Minibinder design against a bacterial DUF4258 domain-containing protein

Target sequence: MVSYVNSPKVRFSRHAIQRMFERSIPSSVVAQVARNGAIIEDYPNDAPSPSRLQLGWNGGYPLHVVVAQDPDGSLTVITTYIPELDRWEGNYRRRKKK

Starting binder, 92 residues: MKVEYDGNLRVKRDGNRLEIEFRVEDDFKVVIFYKNGKPSPLVIERDGEVFEAQLKSYDPDRVSLEVEDLSEEDMELAKEGAREILRVIREQ

Structure prediction before any mutation:
């Protein structure tokens, strides 16, 4: 038997859980963005695992999720936040110049 | 911010936020966060691996946890940690 993950398991770092709780961001939405969000920045040299910044949506509101790809095929959410327009362009994909 | 230690427990208070951590050695932790009197899910850490648990009861005498993929041994430690955390909260 070969078992594989069609929808990778999403884990949350302690920091991510604290941030989701403090900011009232549902963990189901964060997990959906971690699995299916648009990759807007790539951090291939992150330790202990490569990570990426992904964009998704909580209803009509943007959400950024930093997610690491674990060796076992799982995803770990490192942090999450609601991107602000004073730091991000209106599509939330590119940082504003200072 | 106030930080108190009592054996395996650390209580950290910062305004409307409370963090209570139960620790066994350096490799097992149970943590809960409060904001404005409302609790987070229970966070369980084993050797850096993090598990999110739902407390089904906030009565320290009736601890029940819902969590995926936690070993039977760590489930028992997590219940002990949750019990001690809930006792601290009740005494607040």
């Amino acid at each position: 038997m070969v078992s594989y993950v069609n929808s990778p398991k999403v884990r949350f770092s302690r920091h991510a859980i604290q941030r989701m709780f403090e900011r009232s961001i549902p963990s189901s939405v964060v997990a959906q963005v971690a699995r299916n969000g648009a990759i807007i920045e790539d951090y291939p040299n992150d330790a202990p695992s490569p990570s990426r910044l992904q964009l998704g949506w909580n209803g009509g509101y943007p959400l950024h999720v930093v997610v690491a790809q674990d060796p076992d095929g799982s995803l770990t959410v490192i942090t999450t936040y609601i991107p602000e327009l004073d730091r991000w362009e209106g599509n939330y994909r590119r940082r504003k110049k200072k | 911010m106030k930080v108190e230690y009592d054996g395996n427990l650390r209580v950290k208070r910062d305004g409307n936020r409370l963090e209570i951590e139960f620790r066994v050695e350096d490799d097992f932790k149970v943590v809960i966060f409060y904001k404005n009197g409302k609790p987070s899910p229970l966070v369980i850490e084993r050797d850096g691996e993090v598990f999110e648990a739902q407390l089904k009861s906030y009565d320290p005498d009736r601890v029940s946890l819902e969590v995926e993929d936690l070993s039977e041994e760590d489930m028992e430690l997590a219940k002990e940690g949750a019990r001690e955390i809930l006792r601290v909260i009740r005494e607040q």

The site centers on a helical stretch of the target carrying Arg14, Ile17, Gln18, Phe21 and Glu22, which lies against the binder's strands. Target Arg14 forms salt bridges with binder Glu19, Glu21 and Glu45 and rests on binder Val31 and Val43. Target Phe21 sits against binder Phe33, Lys35 and Ser40. Elsewhere, binder Arg17 pairs with target Glu22, and binder Asp69 with target Lys9.

All structures and binding effects here are model predictions, not experimental results. Every swap is made in the binder, and each round is built on and compared with the incumbent, the best design so far.

Round 1. Arg10→Asp/Phe33→Tyr. Arg10 holds a positive charge near target Arg14, and Phe33 lies against target Gln18 and Phe21. Predicted affinity is essentially unchanged, so the starting design remains the incumbent. Asp10 finds no lasting partner, while Tyr33 keeps the ring contacts and adds a hydrogen bond to target Arg14. Both changes look favorable, and the contacts do not explain the lack of gain.

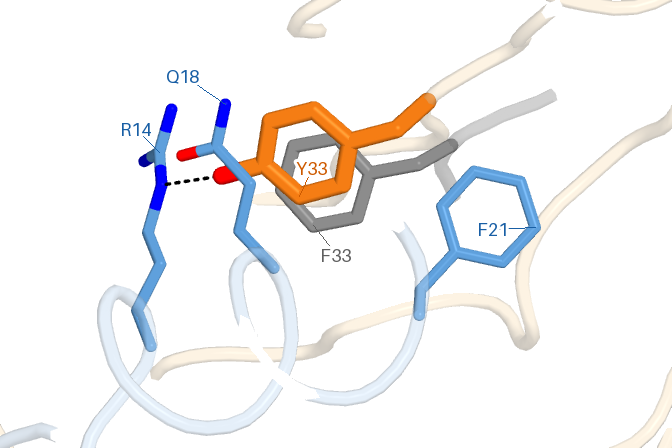
Phe33→Tyr beside target Arg14, Gln18 and Phe21, with the old side chain in gray, the new one in orange and target residues in blue. The close-ups each come from a single predicted structure, whose polar contacts are dashed; the discussion ignores those that don't recur across predictions.

Round 2. Glu52→Met/Tyr58→Pro. Glu52, on strand 6, only grazes target Phe12 and Ile17, and the loop residue Tyr58 has no stable contact. The variant is expected to be a much stronger binder and becomes the incumbent. Met52 settles against target Phe12 and Ile17, while Pro58 stays out of the interface. A flexible nonpolar chain probably suits this hydrophobic patch better than a carboxylate, though the proline may also contribute by shaping its loop.

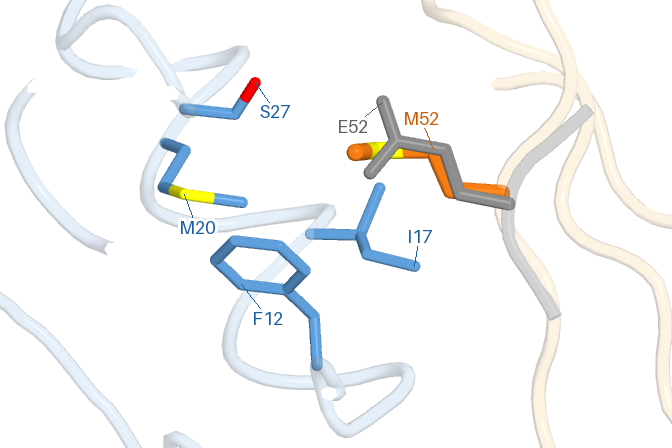
Glu52→Met with target Phe12, Ile17, Met20 and Ser27.

Round 3. Asp27→Asn/Lys29→Asn/Pro39→Tyr. Lys29, on strand 4, sits near the like-charged target Arg14. In the loops, Asp27 has no regular partner and Pro39 brushes target Phe21. Predicted affinity is higher, and all three swaps carry forward. Neither asparagine engages the target, and Tyr39 remains marginal. Binder Lys38 now leans on target Phe21, while binder Lys35 loses its hydrogen bond to the backbone of target Glu22. Reduced repulsion around target Arg14 is a plausible reason, but no swap is tested alone.

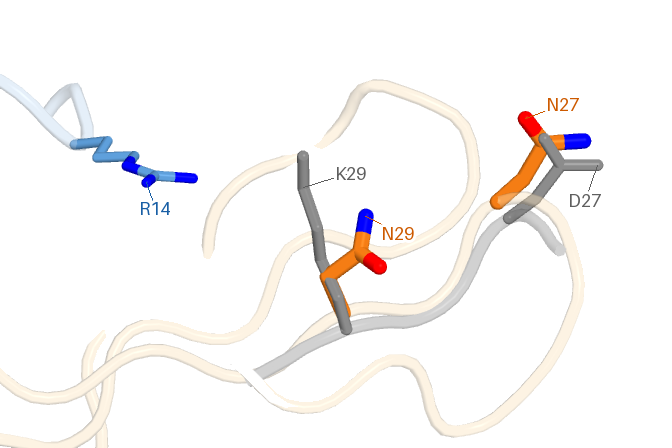
Lys29→Asn and Asp27→Asn with target Arg14.

Round 4. Val31→Ile/Val50→Gln. Val31, on strand 4, supports target Arg14, and Val50, on strand 6, skims target Phe12, Ser13, Arg14 and Ile17. This pair is expected to give a weaker binder. Ile31 keeps its contact, and Gln50 meets target Arg11 and Phe12, hydrogen bonding to the latter's backbone. Binder Arg17 and Phe33 also gain contacts, but binder Val43, Met52 and Asp69 lose target Arg14, Phe12 and Lys9, respectively. The interface seems to shift, giving up more than it gains.

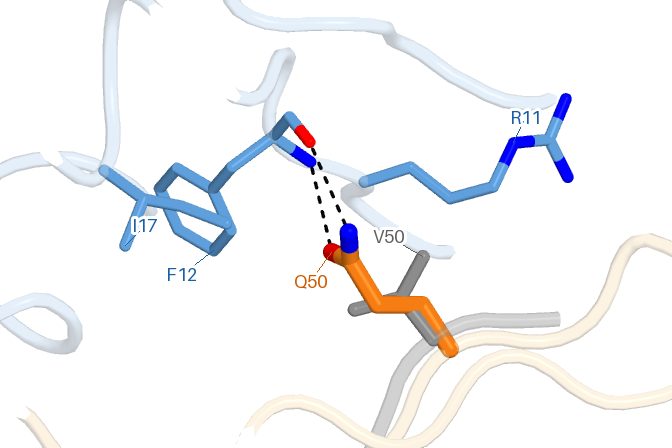
Val50→Gln with target Arg11, Phe12 and Ile17, the old binder superimposed on the new pose.

Round 5. Leu9→Tyr/Asn16→Asp/Val63→Pro. Leu9 is on strand 2, the others are in loops, and none consistently touches the target. Predicted affinity comes out lower. The new residues are equally uninvolved, so the contacts offer no explanation, though an effect on the binder's own fold is possible.

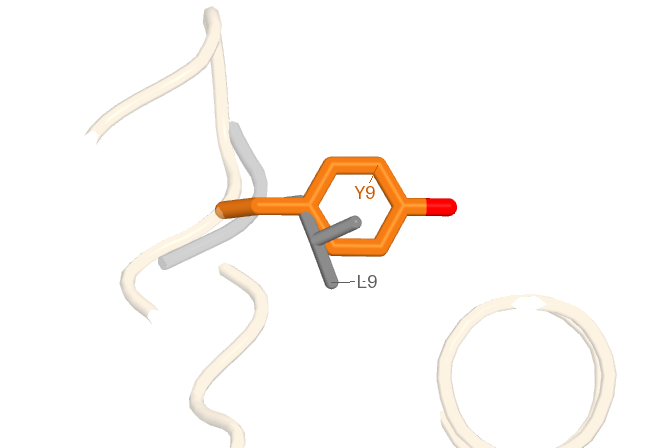
Leu9→Tyr, with no target residue near enough to be drawn.

Round 6. Tyr39→Met/Glu45→Trp. Tyr39 lightly touches target Phe21, and Glu45, on strand 5, forms a salt bridge with target Arg14. Predicted affinity is much lower. Met39 stays peripheral, Trp45 makes no steady contact, and binder Glu21 also loses its bridge to the arginine. Disruption of the acidic cluster is the likely cause.

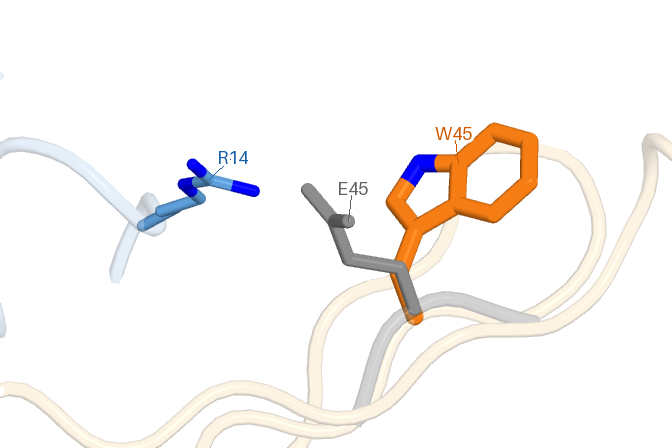
Glu45→Trp with target Arg14.

Round 7. Phe33→Tyr/Lys38→Ile/Glu49→Lys. Phe33 contacts target Gln18 and Phe21, Lys38 rests on that same phenylalanine, and Glu49 just reaches target Arg11. The result is expected to be a weaker binder. Tyr33 again adds a hydrogen bond to target Arg14, Ile38 preserves the packing, and Lys49 has no lasting contact. Since Tyr33 is also part of the neutral round 1, suspicion leans toward the other swaps, perhaps the charge reversal near target Arg11.

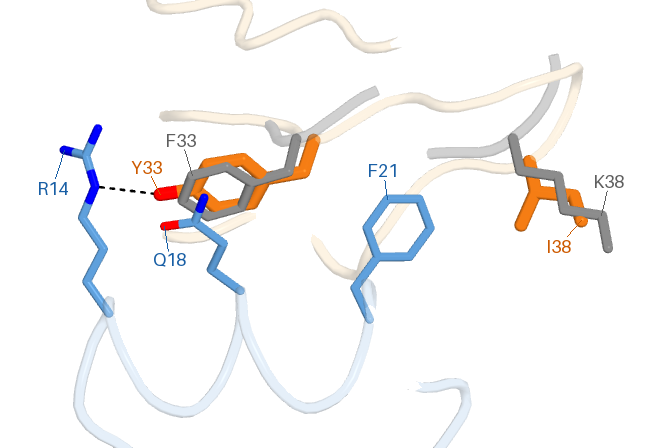
Phe33→Tyr and Lys38→Ile with target Arg14, Gln18 and Phe21.

Round 8. Glu21→Lys/Lys35→Arg/Glu45→Trp. Both glutamates pair with target Arg14, while Lys35 lies along target Phe21. Predicted affinity falls far below the incumbent's. Arg35 keeps the phenylalanine contact, but Lys21 disengages and binder Val31 loses target Arg14. Trp45 does lie against that arginine this time, which apparently cannot make up for the missing salt bridges.

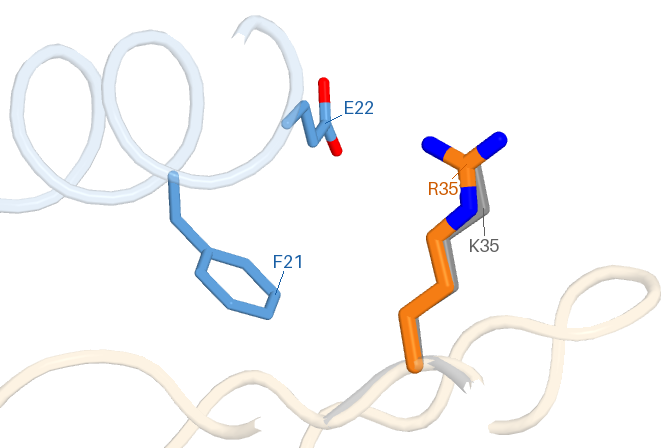
Lys35→Arg with target Phe21 and Glu22.

Round 9. Glu45→Arg/Glu49→Asp. Glu45 bridges to target Arg14, and Glu49 has a glancing contact with target Arg11. This design is expected to be a much weaker binder. Arg45 puts a positive charge beside target Arg14, binder Glu21 loses its bridge as well, and Asp49 has no stable partner. Replacing attraction with repulsion probably accounts for much of the loss.

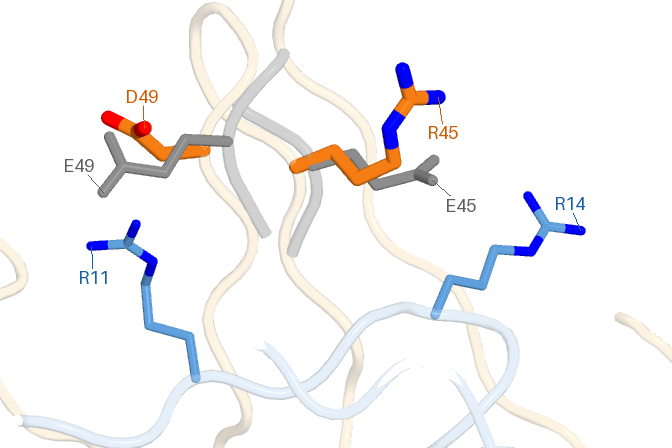
Glu45→Arg and Glu49→Asp with target Arg11 and Arg14.

Round 10. Val43→Leu/Met52→Phe. Val43, on strand 5, sits against target Arg14 and Ile17, and Met52 covers target Phe12 and Ile17. Predicted affinity is far lower. The binder cannot be placed reliably on the target, so its new contacts are unknown. Crowding from bulkier side chains around target Ile17 is one possibility.

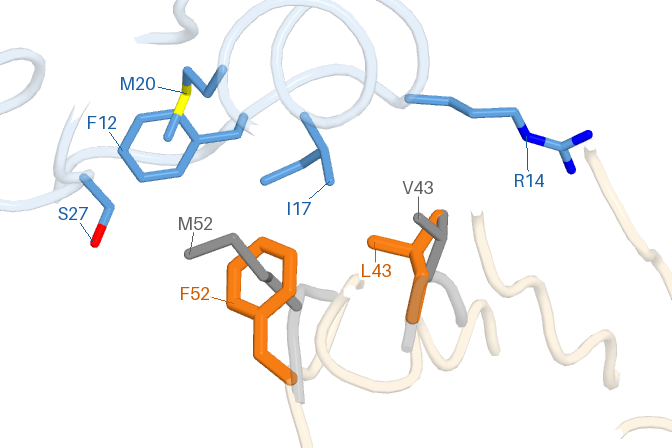
Met52→Phe and Val43→Leu with target Phe12, Arg14, Ile17, Met20 and Ser27.

Round 11. Tyr34→Phe/Val43→Ile. Tyr34, on strand 4, scarcely meets target Phe21, while Val43 contacts target Arg14 and Ile17. A weaker binder is expected. Both replacements keep the same partners, leaving the loss unexplained by contacts. Position 43 may have little room for an extra carbon, or the tyrosine hydroxyl may matter within the binder.

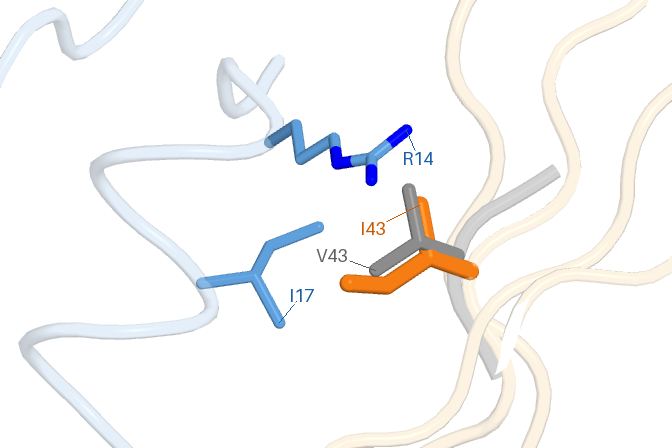
Val43→Ile with target Arg14 and Ile17.

Round 12. Met52→Tyr/Leu65→Ile. Met52 rests on target Phe12 and Ile17, and the loop residue Leu65 is outside the interface. The swaps leave predicted affinity much lower. Tyr52 touches the same pair, Ile65 stays uninvolved, and binder Arg17 and Phe33 even gain contacts with target Glu22 and Arg14, respectively. Together with round 10, this suggests that a rigid ring fits position 52 less well than methionine, although neither round isolates it.

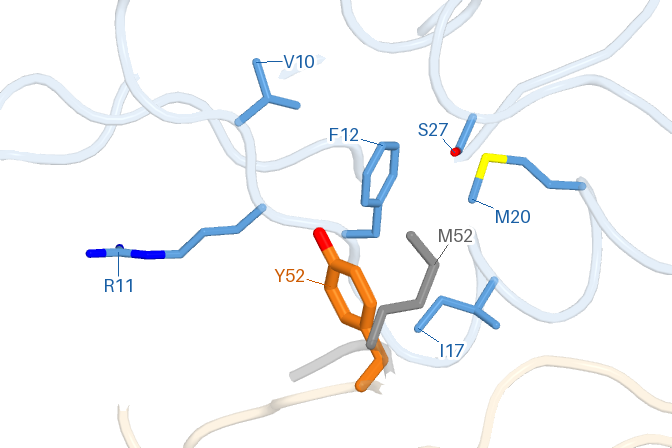
Met52→Tyr with target Val10, Arg11, Phe12, Ile17, Met20 and Ser27.

Round 13. Lys38→Leu/Val43→Leu/Glu45→Asp. Lys38 touches target Phe21, Val43 touches target Arg14 and Ile17, and Glu45 pairs with that arginine. The variant is expected to be a far weaker binder. The leucines retain their partners and binder Phe33 picks up target Ile17, but Asp45 forms no salt bridge. Aspartate keeps the charge yet seems too short to reach, and Leu43 may add to the cost.

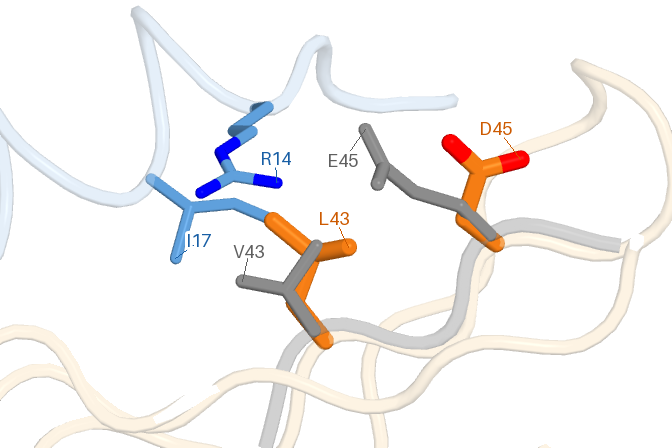
Val43→Leu and Glu45→Asp with target Arg14 and Ile17.

Round 14. Lys35→Asn/Glu45→Tyr/Asp69→Trp. Lys35 flanks target Phe21, while Glu45 and Asp69 form salt bridges with target Arg14 and Lys9, respectively. Predicted affinity is sharply lower. The pose is too uncertain for contacts to be read. Removing acidic partners from separate parts of the site may leave the binder poorly anchored.

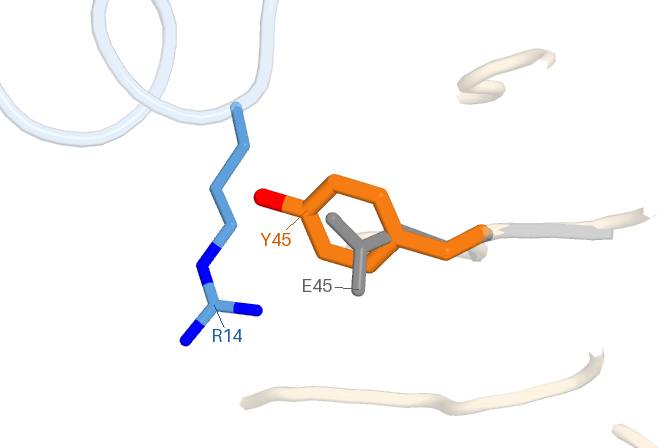
Glu45→Tyr with target Arg14, the variant superimposed on the earlier design's pose.

Round 15. Glu19→Asp/Tyr39→His/Glu45→Leu. Both glutamates bridge to target Arg14, and Tyr39 grazes target Phe21. Here predicted affinity is lower. Asp19 only brushes target Gln18, and His39 remains marginal. Leu45 lies against target Arg14 while binder Val43 loses that contact, and binder Arg17 pairs with target Glu22. The new packing and ion pair may partly offset the lost bridges, which would fit a milder drop than in the other rounds that change position 45.

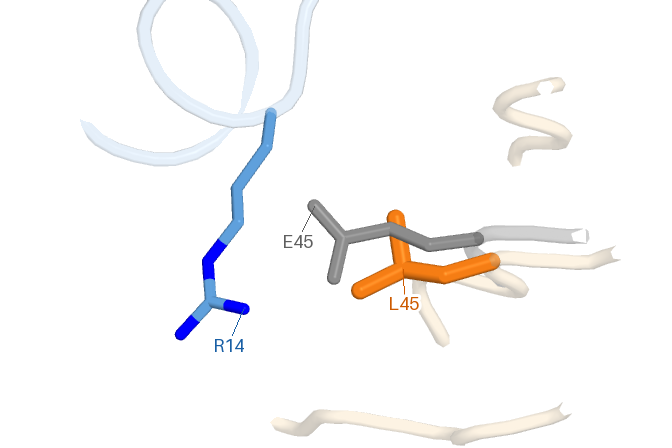
Glu45→Leu with target Arg14.

Round 16. Arg10→Met/Tyr34→Phe/Asp69→Tyr. In the incumbent, Arg10 has no persistent contact, Tyr34 skims target Phe21, and the loop residue Asp69 pairs with target Lys9. This combination is expected to be a weaker binder. Met10 and Phe34 add no contacts, while Tyr69 rests against the lysine without a charge to complement it. The lost salt bridge is a reasonable explanation, although Phe34 is shared with round 11 and could contribute.

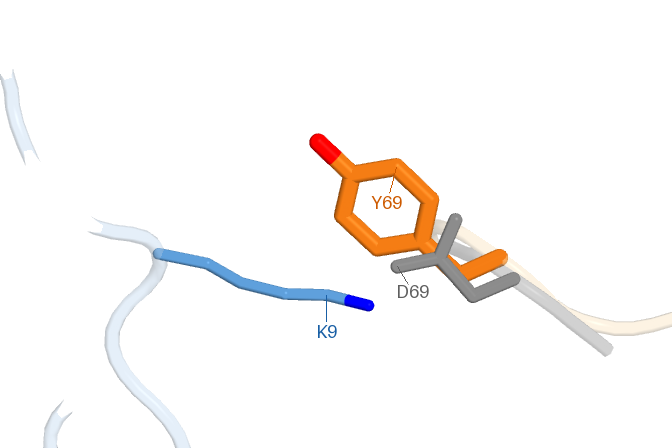
Asp69→Tyr with target Lys9.

The best design overall is the incumbent from round 3, carrying Asp27→Asn/Lys29→Asn/Pro39→Tyr/Glu52→Met/Tyr58→Pro. It is expected to be a much stronger binder than the starting design, and its interface is predicted with confidence.

Final sequence: MKVEYDGNLRVKRDGNRLEIEFRVEDNFNVVIFYKNGKYSPLVIERDGEVFMAQLKSPDPDRVSLEVEDLSEEDMELAKEGAREILRVIREQ

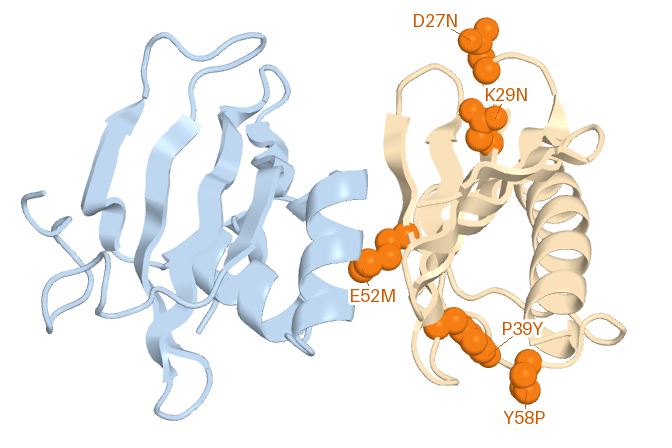
The whole final complex, with the target in pale blue, the binder in pale orange and side chains that differ from the start as orange spheres.

The predictions favor a binder that surrounds target Arg14 with glutamates at positions 19, 21 and 45, probably helped by a neutral residue at 29. Reach appears to matter alongside charge, since aspartate at 19 or 45 loses the salt bridge. They also favor compact valines at 31 and 43 against that arginine, and a flexible, nonpolar methionine at 52 over target Phe12 and Ile17. Binder Phe33, Lys35, Lys38 and Ser40 supply the packing around target Phe21, and an acid at binder position 69 complements target Lys9.

The changes to avoid, all judged from combined swaps, are replacing binder Glu45, adding positive charge near target Arg14, enlarging binder Val43 and placing an aromatic ring at 52. Extra hydrogen bonds from binder positions 33 or 50 bring no predicted gain in the combinations tried.